# Substitutions in a minibinder against the LexA repressor

The target is the LexA repressor from Candidatus Dojkabacteria.

Target sequence: MSVTTSPVGFASPAEDVMERSLDLHELLVKHPAATFFVRVSGNQLAVKGIFTDDILIVDRSLKPTINSLIVAIIEGDFVLGYFNSFSKKDNLEVWGVVVSLIRENL

Starting binder sequence: SPENFARVEPVADFARVVRLLARRLGGSPDDEELRRELLRFLERNGAVVLRPAREARERAAAQ

The two are predicted to dock like this:
């Protein structure tokens, strides 16, 4: 992406920033106040294609469905798992629903 | 049992996350204004994730 150079005396850096901020909000964050980034630690979900150091985008405004990947709190620990994999006895508190995953190509 | 679940941790390397996000948006990693905007966004949201984890443990310990 190249920066559009304006003629001398023309300045619209706020307009350029606003366009990129708008794209960022639409592409990454639908609910900014409820959106959080977390890093996966552990390979317990590797068979499901989720690996340590993956970055997850979590939306705390969503309610989980049976197929949701969630972040939950169990005994004060933040854990990651599919909603349908938790036992009723786990006494879990759903913290947020994973909506996107970002990983390096390698 | 905690061993059966992966964990989530705070994001500590915002530069890595900014690079990954910039690539996903189709932008140049050399765009300093985009980089600053992403860093500002991540610092606000990343810091909040850290607080809920600490507050949950402190609240549980108080009971």
């Amino acid at each position: 992406m190249s920066v559009t150079t304006s003629p001398v005396g023309f300045a619209s850096p706020a307009e350029d920033v606003m366009e990129r901020s708008l794209d960022l909000h639409e592409l990454l964050v639908k609910h900014p106040a409820a959106t959080f980034f977390v890093r996966v630690s552990g390979n317990q979900l590797a068979v499901k294609g989720i690996f340590t150091d993956d970055i997850l985008i979590v939306d705390r405004s969503l309610k989980p469905t049976i197929n949701s990947l969630i972040v939950a709190i169990i005994e004060g620990d933040f854990v990651l798992g599919y909603f349908n994999s938790f036992s009723k006895k786990d006494n879990l508190e759903v913290w947020g629903v994973v909506v996107s995953l970002i990983r390096e190509n390698l | 049992s905690p061993e059966n679940f992966a964990r989530v941790e705070p994001v500590a390397d915002f530069a890595r996350v900014v690079r990954l996000l910039a690539r996903r948006l189709g932008g140049s990693p050399d765009d300093e204004e985009l980089r600053r905007e992403l860093l500002r966004f991540l610092e606000r949201n990343g810091a909040v994730v850290l607080r809920p984890a600490r507050e949950a443990r402190e609240r549980a310990a108080a009971q």

All structures and outcomes here are computed predictions, not experimental measurements.

## Mutant 1

Q: Is predicted binding lost when binder Phe5 changes to Trp?

A: No, it is about preserved. In the binder's N-terminal loop, Phe5 rests against target Val79 and Phe86. Trp keeps both and reaches target Ile74 and Asp90, but the binder shifts and loses a backbone hydrogen bond to target Gln44. The gains and losses may cancel. The starting sequence remains the working design.

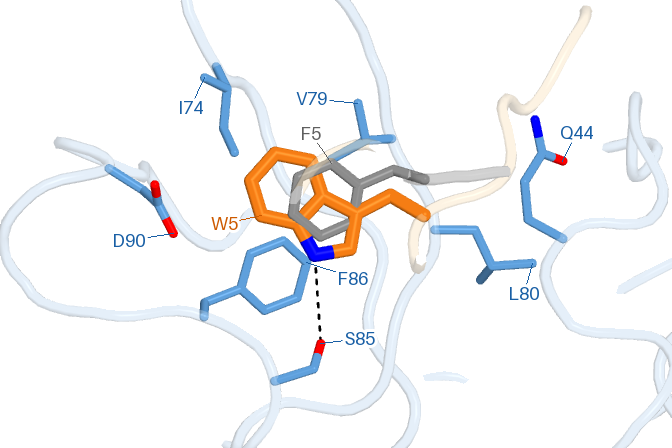
Phe5 to Trp, with the old side chain gray, the new one orange, and target residues including Ile74, Val79 and Phe86 blue. The close-ups each come from a single predicted structure, whose polar contacts are dashed; the text follows the consensus of the predictions, so the two can differ.

## Mutant 2

Q: Is the combined effect of Asp31 to Glu, Phe41 to Ile, Asn45 to Met and Val48 to Tyr on predicted affinity positive, negative, or null?

A: Negative. On binder helix 2, Phe41 touches target Phe37, Val48 touches target Phe36, and Asn45 grazes target Pro32 and Thr35. The binder's loop residue Asp31 has no lasting contact. The mutant cannot be placed reliably, so disturbed packing against those aromatic rings is only a possible cause. The working design stays.

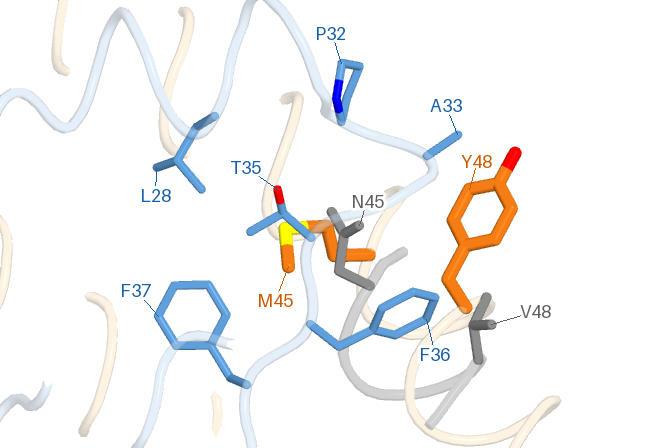
Asn45 to Met and Val48 to Tyr, with target Pro32, Thr35, Phe36 and Phe37.

## Mutant 3

Q: Would you call Ala6 to Leu with Glu37 to Ser a gain or a loss for predicted binding?

A: Seemingly a loss. Binder Ala6, in the loop, sits against target Gln44 and Leu80 and pairs with the backbone of the latter. Binder Glu37, on helix 2, makes no regular contact. Branched Leu may fit poorly, but the mutant's placement is uncertain and neither substitution is tested alone. Both are dropped.

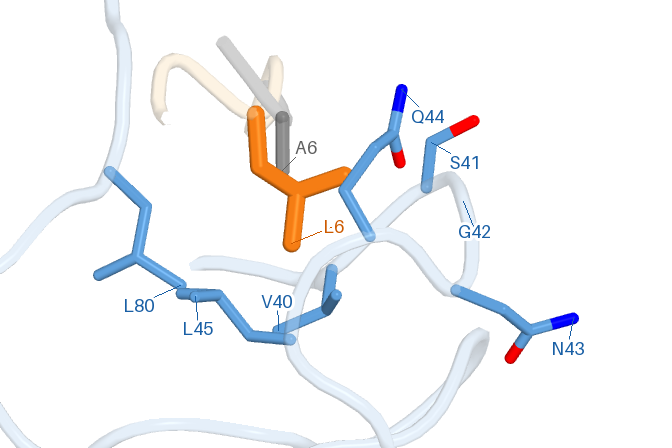
Ala6 to Leu, with target Gln44, Leu45 and Leu80.

## Mutant 4

Q: Would Phe41 to Tyr tighten or loosen the modelled grip on the target?

A: Neither, likely. With the added hydroxyl, this helix 2 ring trades target Phe37 for Leu28. The binder shifts, and its Asn45 settles against target Pro32. One hydrophobic contact appears to replace another, and the working design keeps Phe41.

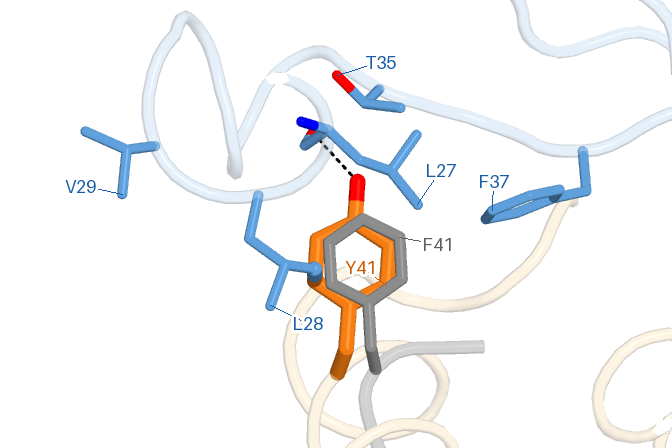
Phe41 to Tyr, with target Leu28 and Phe37.

## Mutant 5

Q: Ala6 to Gln with Pro52 to Ala would impair predicted recognition of the target. True?

A: Not true; recognition is predicted to improve greatly. Binder Gln6 retains alanine's contacts, extends to target Val40, Gly42 and Leu45, and hydrogen bonds to the target backbone at Ser41, Gln44 and Leu45 and to the Gln44 side chain. On binder helix 2, Ala52 meets target Trp95, whereas Pro52 has no steady partner. The binder also repositions.

Removing proline may steady the helix, and the new contacts may help, but this pair cannot show which substitution matters. Both enter the working design.

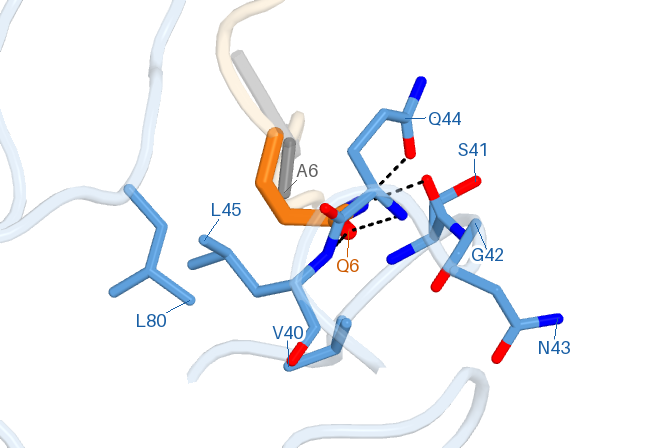
Ala6 to Gln, with target Val40, Ser41, Gln44, Leu45 and Leu80.

## Mutant 6

Q: Is predicted binding lost with Leu21 to Phe, Leu42 to Met, Asn45 to Leu and Arg57 to Asn?

A: Yes, it declines sharply. Binder Leu21, on helix 1, lies against target Phe37 and Ile102. On binder helix 2, Leu42 meets target Phe37, Arg57 meets target Gly76, and Asn45 touches target Phe36 and hydrogen bonds to the target's Thr35 backbone. A leucine side chain cannot make that bond, and Phe21 may crowd its neighbors, but no dependable model of the complex emerges to check either idea. All four are discarded.

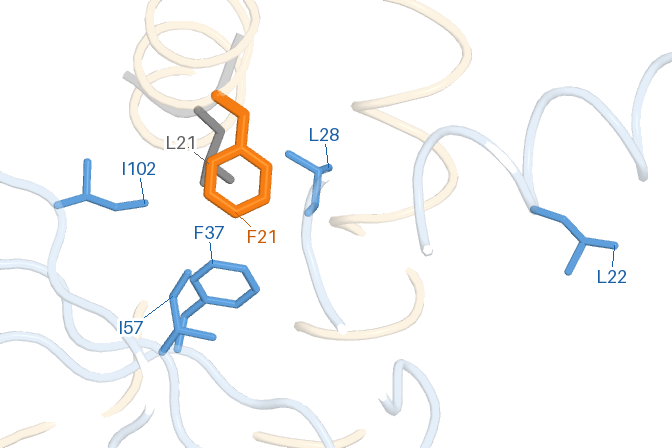
Leu21 to Phe, with target Phe37 and Ile102.

## Mutant 7

Q: Is the effect of Leu42 to Val on computed affinity positive, negative, or null?

A: Positive. This helix 2 position touches target Phe37 with either side chain, and binder Val17 now meets that ring too. The shorter valine may let both helices settle around Phe37 while keeping the contact hydrophobic. Val42 joins the working design.

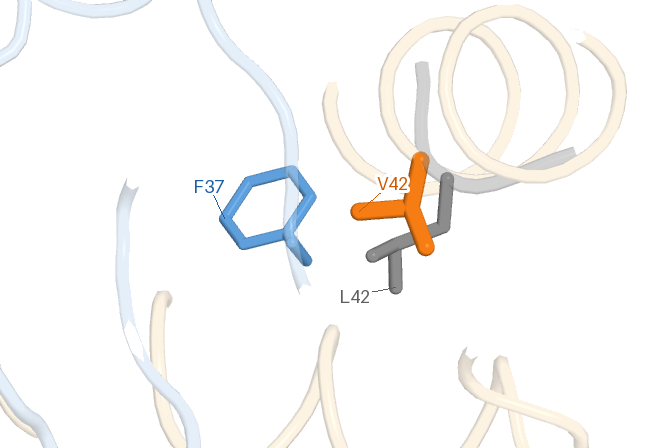
Leu42 to Val, with target Phe37.

## Mutant 8

Q: In your view, is combining Arg7 to Lys, Val8 to Ile, Val17 to Phe and Arg23 to Phe a gain or a loss for predicted binding?

A: Seemingly a large loss. In the binder loop, Lys7 preserves the salt bridge to target Asp77, but Ile8 loses target Val40, Val71 and backbone pairing with Phe78. On binder helix 1, Phe17 keeps target Ile55 but loses Phe37, while position 23 goes from brushing target Asn105 to touching Ser2. That helix also loses contacts with target Asp53, Ile102 and Glu104. Extra bulk at 8 or 17 may unseat the binder, though no substitution is isolated. None is kept.

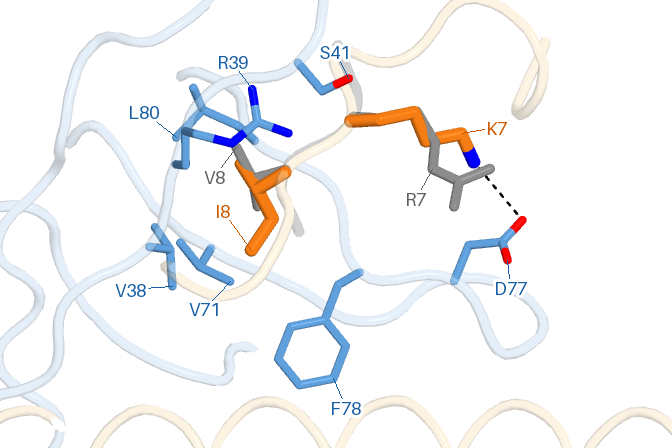
Val8 to Ile and Arg7 to Lys, with target Val38, Asp77, Phe78 and Leu80.

## Mutant 9

Q: Would Leu20 to Phe tighten or loosen the predicted grip?

A: Loosen it. On binder helix 1, Leu20 lies against target Ile102 and Glu104, while Phe keeps only Ile102. Binder Val17 also loses target Ile55, and binder Leu21 loses target Ile102. The rigid ring seems to disturb neighboring packing, despite new contacts in the binder loop. Leu20 stays.

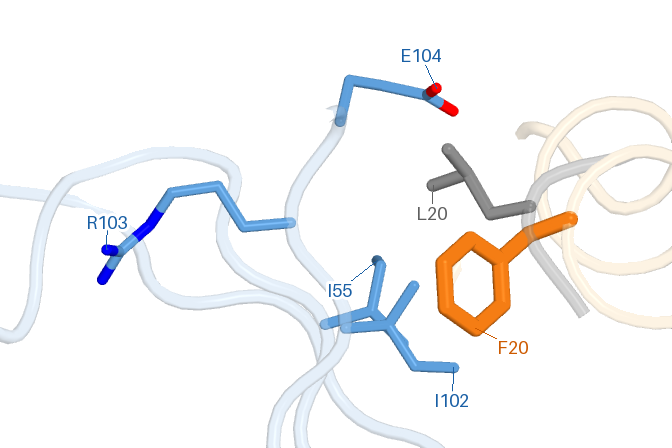
Leu20 to Phe, with target Ile55, Ile102 and Glu104.

## Mutant 10

Q: Gln6 to Gly would impair modelled recognition of the target. True?

A: Not true; predicted recognition stays about steady. Glycine gives up this loop position's side-chain packing and hydrogen bonds around target Gln44 and Leu45, leaving only backbone pairing with target Leu80. Those numerous contacts appear dispensable, suggesting that Pro52 to Ala may account for much of the gain in mutant 5. The working design retains Gln6.

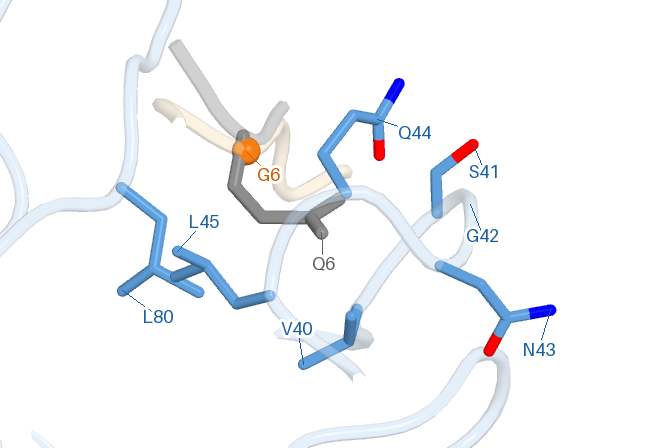
Gln6 to Gly, with target Gln44, Leu45 and Leu80.

## Mutant 11

Q: Is computed binding lost with Glu9 to Ser and Leu25 to Met?

A: No, it is roughly preserved. In the binder loop, Ser9 keeps the backbone pairing with target Arg39 and adds another hydrogen bond to it. On binder helix 1, Met25 keeps target Leu24 but lets go of Leu22 and Asp23. The backbone at position 9 may matter more than its charge. Neither substitution is adopted.

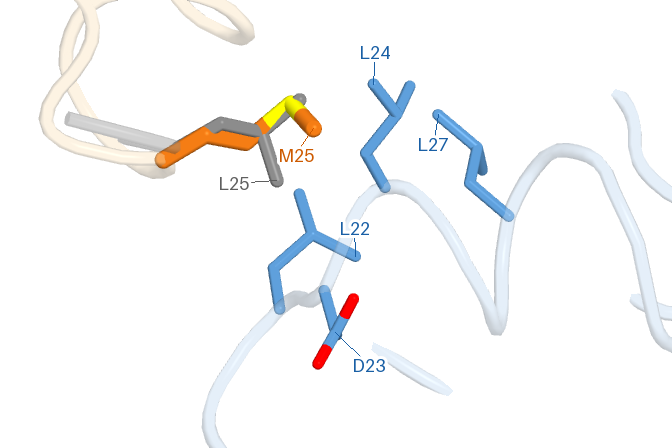
Leu25 to Met, with target Leu22, Asp23 and Leu24.

## Mutant 12

Q: Is the joint effect of Leu34 to Ala, Asn45 to Gln, Leu50 to Arg and Ala53 to Tyr on predicted affinity positive, negative, or null?

A: Positive. All four lie on binder helix 2. Gln45 keeps asparagine's hydrogen bonds to the target backbone at Pro32 and Thr35, and touches target Phe37 as well as Phe36. Tyr53 offers target Phe78 a ring in place of a methyl group. Ala34 gives up target Leu24, and position 50 has no steady partner before or after.

The longer amide and the aromatic contact are plausible contributors, but their shares are unknown. All four enter the working design.

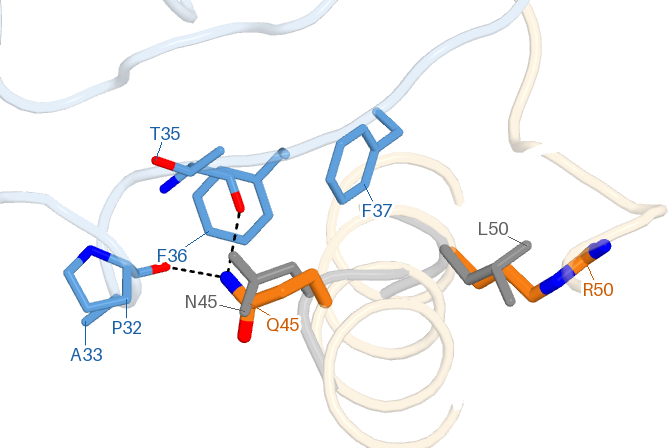
Asn45 to Gln and Leu50 to Arg, with target Pro32, Thr35, Phe36 and Phe37.

## Mutant 13

Q: Would you judge Arg23 to Lys with Ala56 to Pro a gain or a loss for modelled binding?

A: Seemingly a loss. Position 23, on binder helix 1, only skims the target either way. On binder helix 2, Ala56 nestles against target Ile73, Gly76 and Phe78. Pro loses Phe78, and binder Arg59 loses its salt bridge to target Glu93. Proline lacks the backbone NH used in helical hydrogen bonding, making it the likelier cause. Both are dropped.

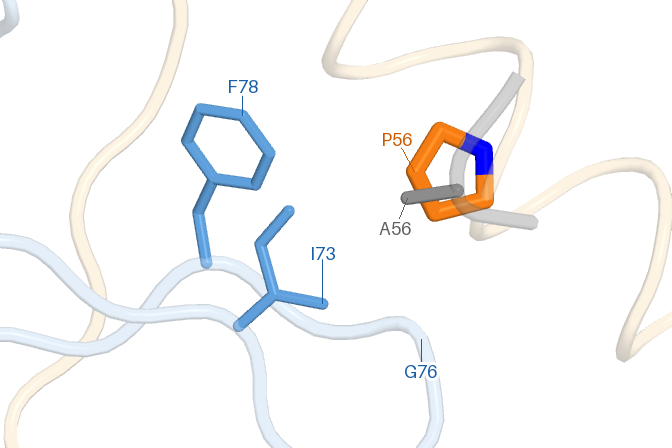
Ala56 to Pro, with target Ile73, Gly76 and Phe78.

## Mutant 14

Q: Would Arg24 to Phe, Gln45 to Ile, Ala52 to Tyr and Arg57 to Leu together tighten or loosen the predicted grip?

A: Loosen it greatly. On binder helix 1, Arg24 hydrogen bonds to the backbone of target Leu101. On binder helix 2, Gln45 does likewise with target Pro32 and Thr35, Ala52 touches target Trp95, and Arg57 grazes target Gly76 and Asp77. Nonpolar side chains cannot supply those bonds, and Tyr52 may be too large, though the mutant has no trustworthy placement to confirm this. The working design is unchanged.

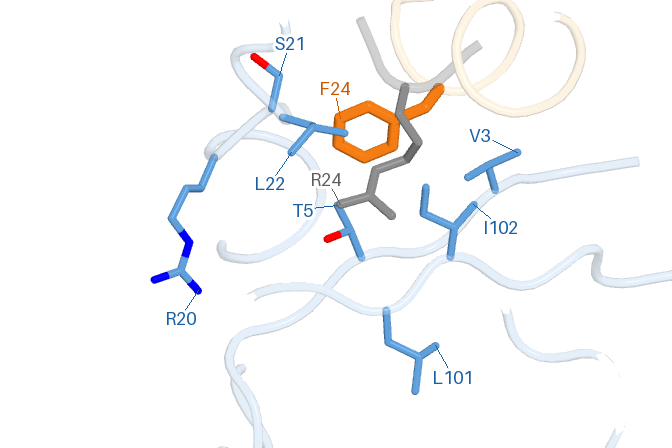
Arg24 to Phe, with target Leu22, Leu101 and Ile102.

## Mutant 15

Q: Val11 to Arg with Ala56 to Met would impair predicted recognition. True?

A: True, recognition is expected to suffer badly. In the binder loop, Val11 covers target Phe37 and Val38, whereas Arg11 merely brushes target Arg39, a like charge. On binder helix 2, Met56 keeps alanine's partners and adds target Asp77. Binder Arg24 also loses target Leu101 and Ile102. Lost hydrophobic packing at 11 is a plausible cause, although bulk at 56 may contribute. Neither is kept.

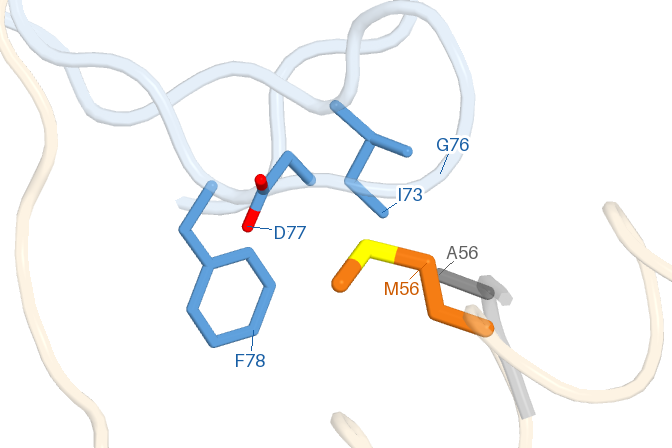
Ala56 to Met, with target Ile73, Gly76, Asp77 and Phe78.

## Mutant 16

Q: Is predicted binding lost with Gln6 to Glu?

A: No, it is essentially preserved. Similar in shape, Glu keeps this loop position's packing and its pairing with target Leu80. Its side chain hydrogen bonds to the target backbone from Gly42 through Leu45, giving up the bonds to target Ser41 and the Gln44 side chain. Backbone NH groups may accommodate the charge. Gln6 stays.

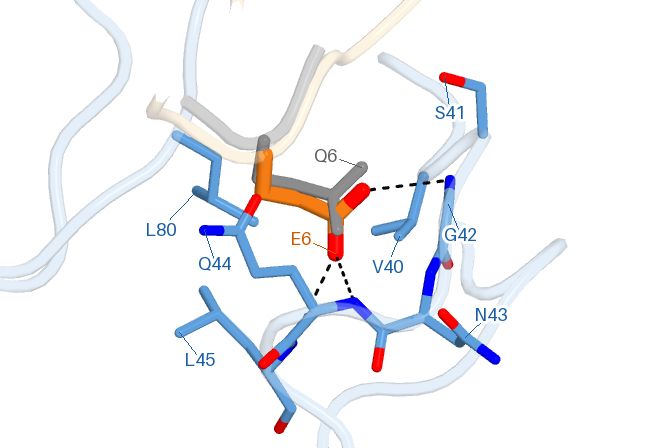
Gln6 to Glu, with target Gly42, Asn43, Gln44 and Leu45.

## What the predictions favor

The best design carries Gln6 and Ala52 from mutant 5, Val42 from mutant 7, and Ala34, Gln45, Arg50 and Tyr53 from mutant 12. It is predicted to bind far better than the start, with a confidently modelled interface.

Final binder sequence: SPENFQRVEPVADFARVVRLLARRLGGSPDDEEARRELLRFVERQGAVVRRAYREARERAAAQ

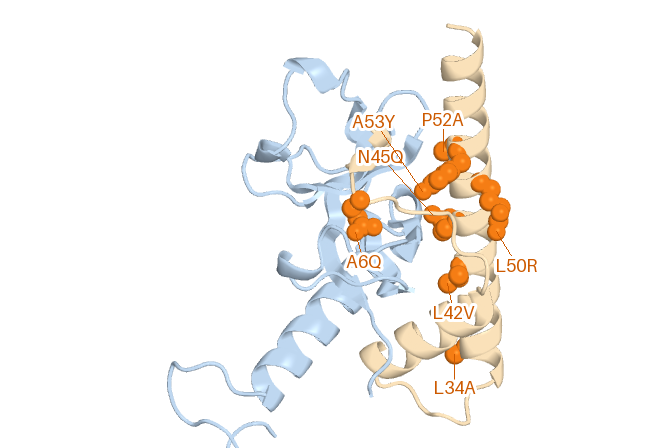
The final complex, with the target pale blue, the binder pale orange, and side chains that differ from the start as orange spheres.

The predictions favor a binder loop whose residues 6 to 9 pair with the target backbone at Leu80, Ser41, Phe78 and Arg39, with compact hydrophobic valines at 8 and 11 and a positive charge at 7 facing target Asp77. Binder position 5 accepts Phe or Trp, and position 6 accepts Gln, Gly or Glu.

Around target Phe37, Ile55 and Ile102, they favor the binder's aliphatic Val17, Leu20, Leu21 and Val42, beside an aromatic ring at 41. Smaller does better in the single substitutions at 20 and 42. Around this patch, binder Arg24 and Gln45 hydrogen bond to the target backbone, while binder Arg16 and Arg19 pair with target Glu104. Farther along binder helix 2, Ala52 meets target Trp95, and Tyr53 and Ala56 meet target Phe78.

The clearest thing to avoid is Phe at binder position 20. On the weaker evidence of combined substitutions, the predictions also disfavor added bulk at 8, 17 and 21, Leu at 6, a charge at 11, nonpolar side chains at 24 and 45, and proline at 52 or 56.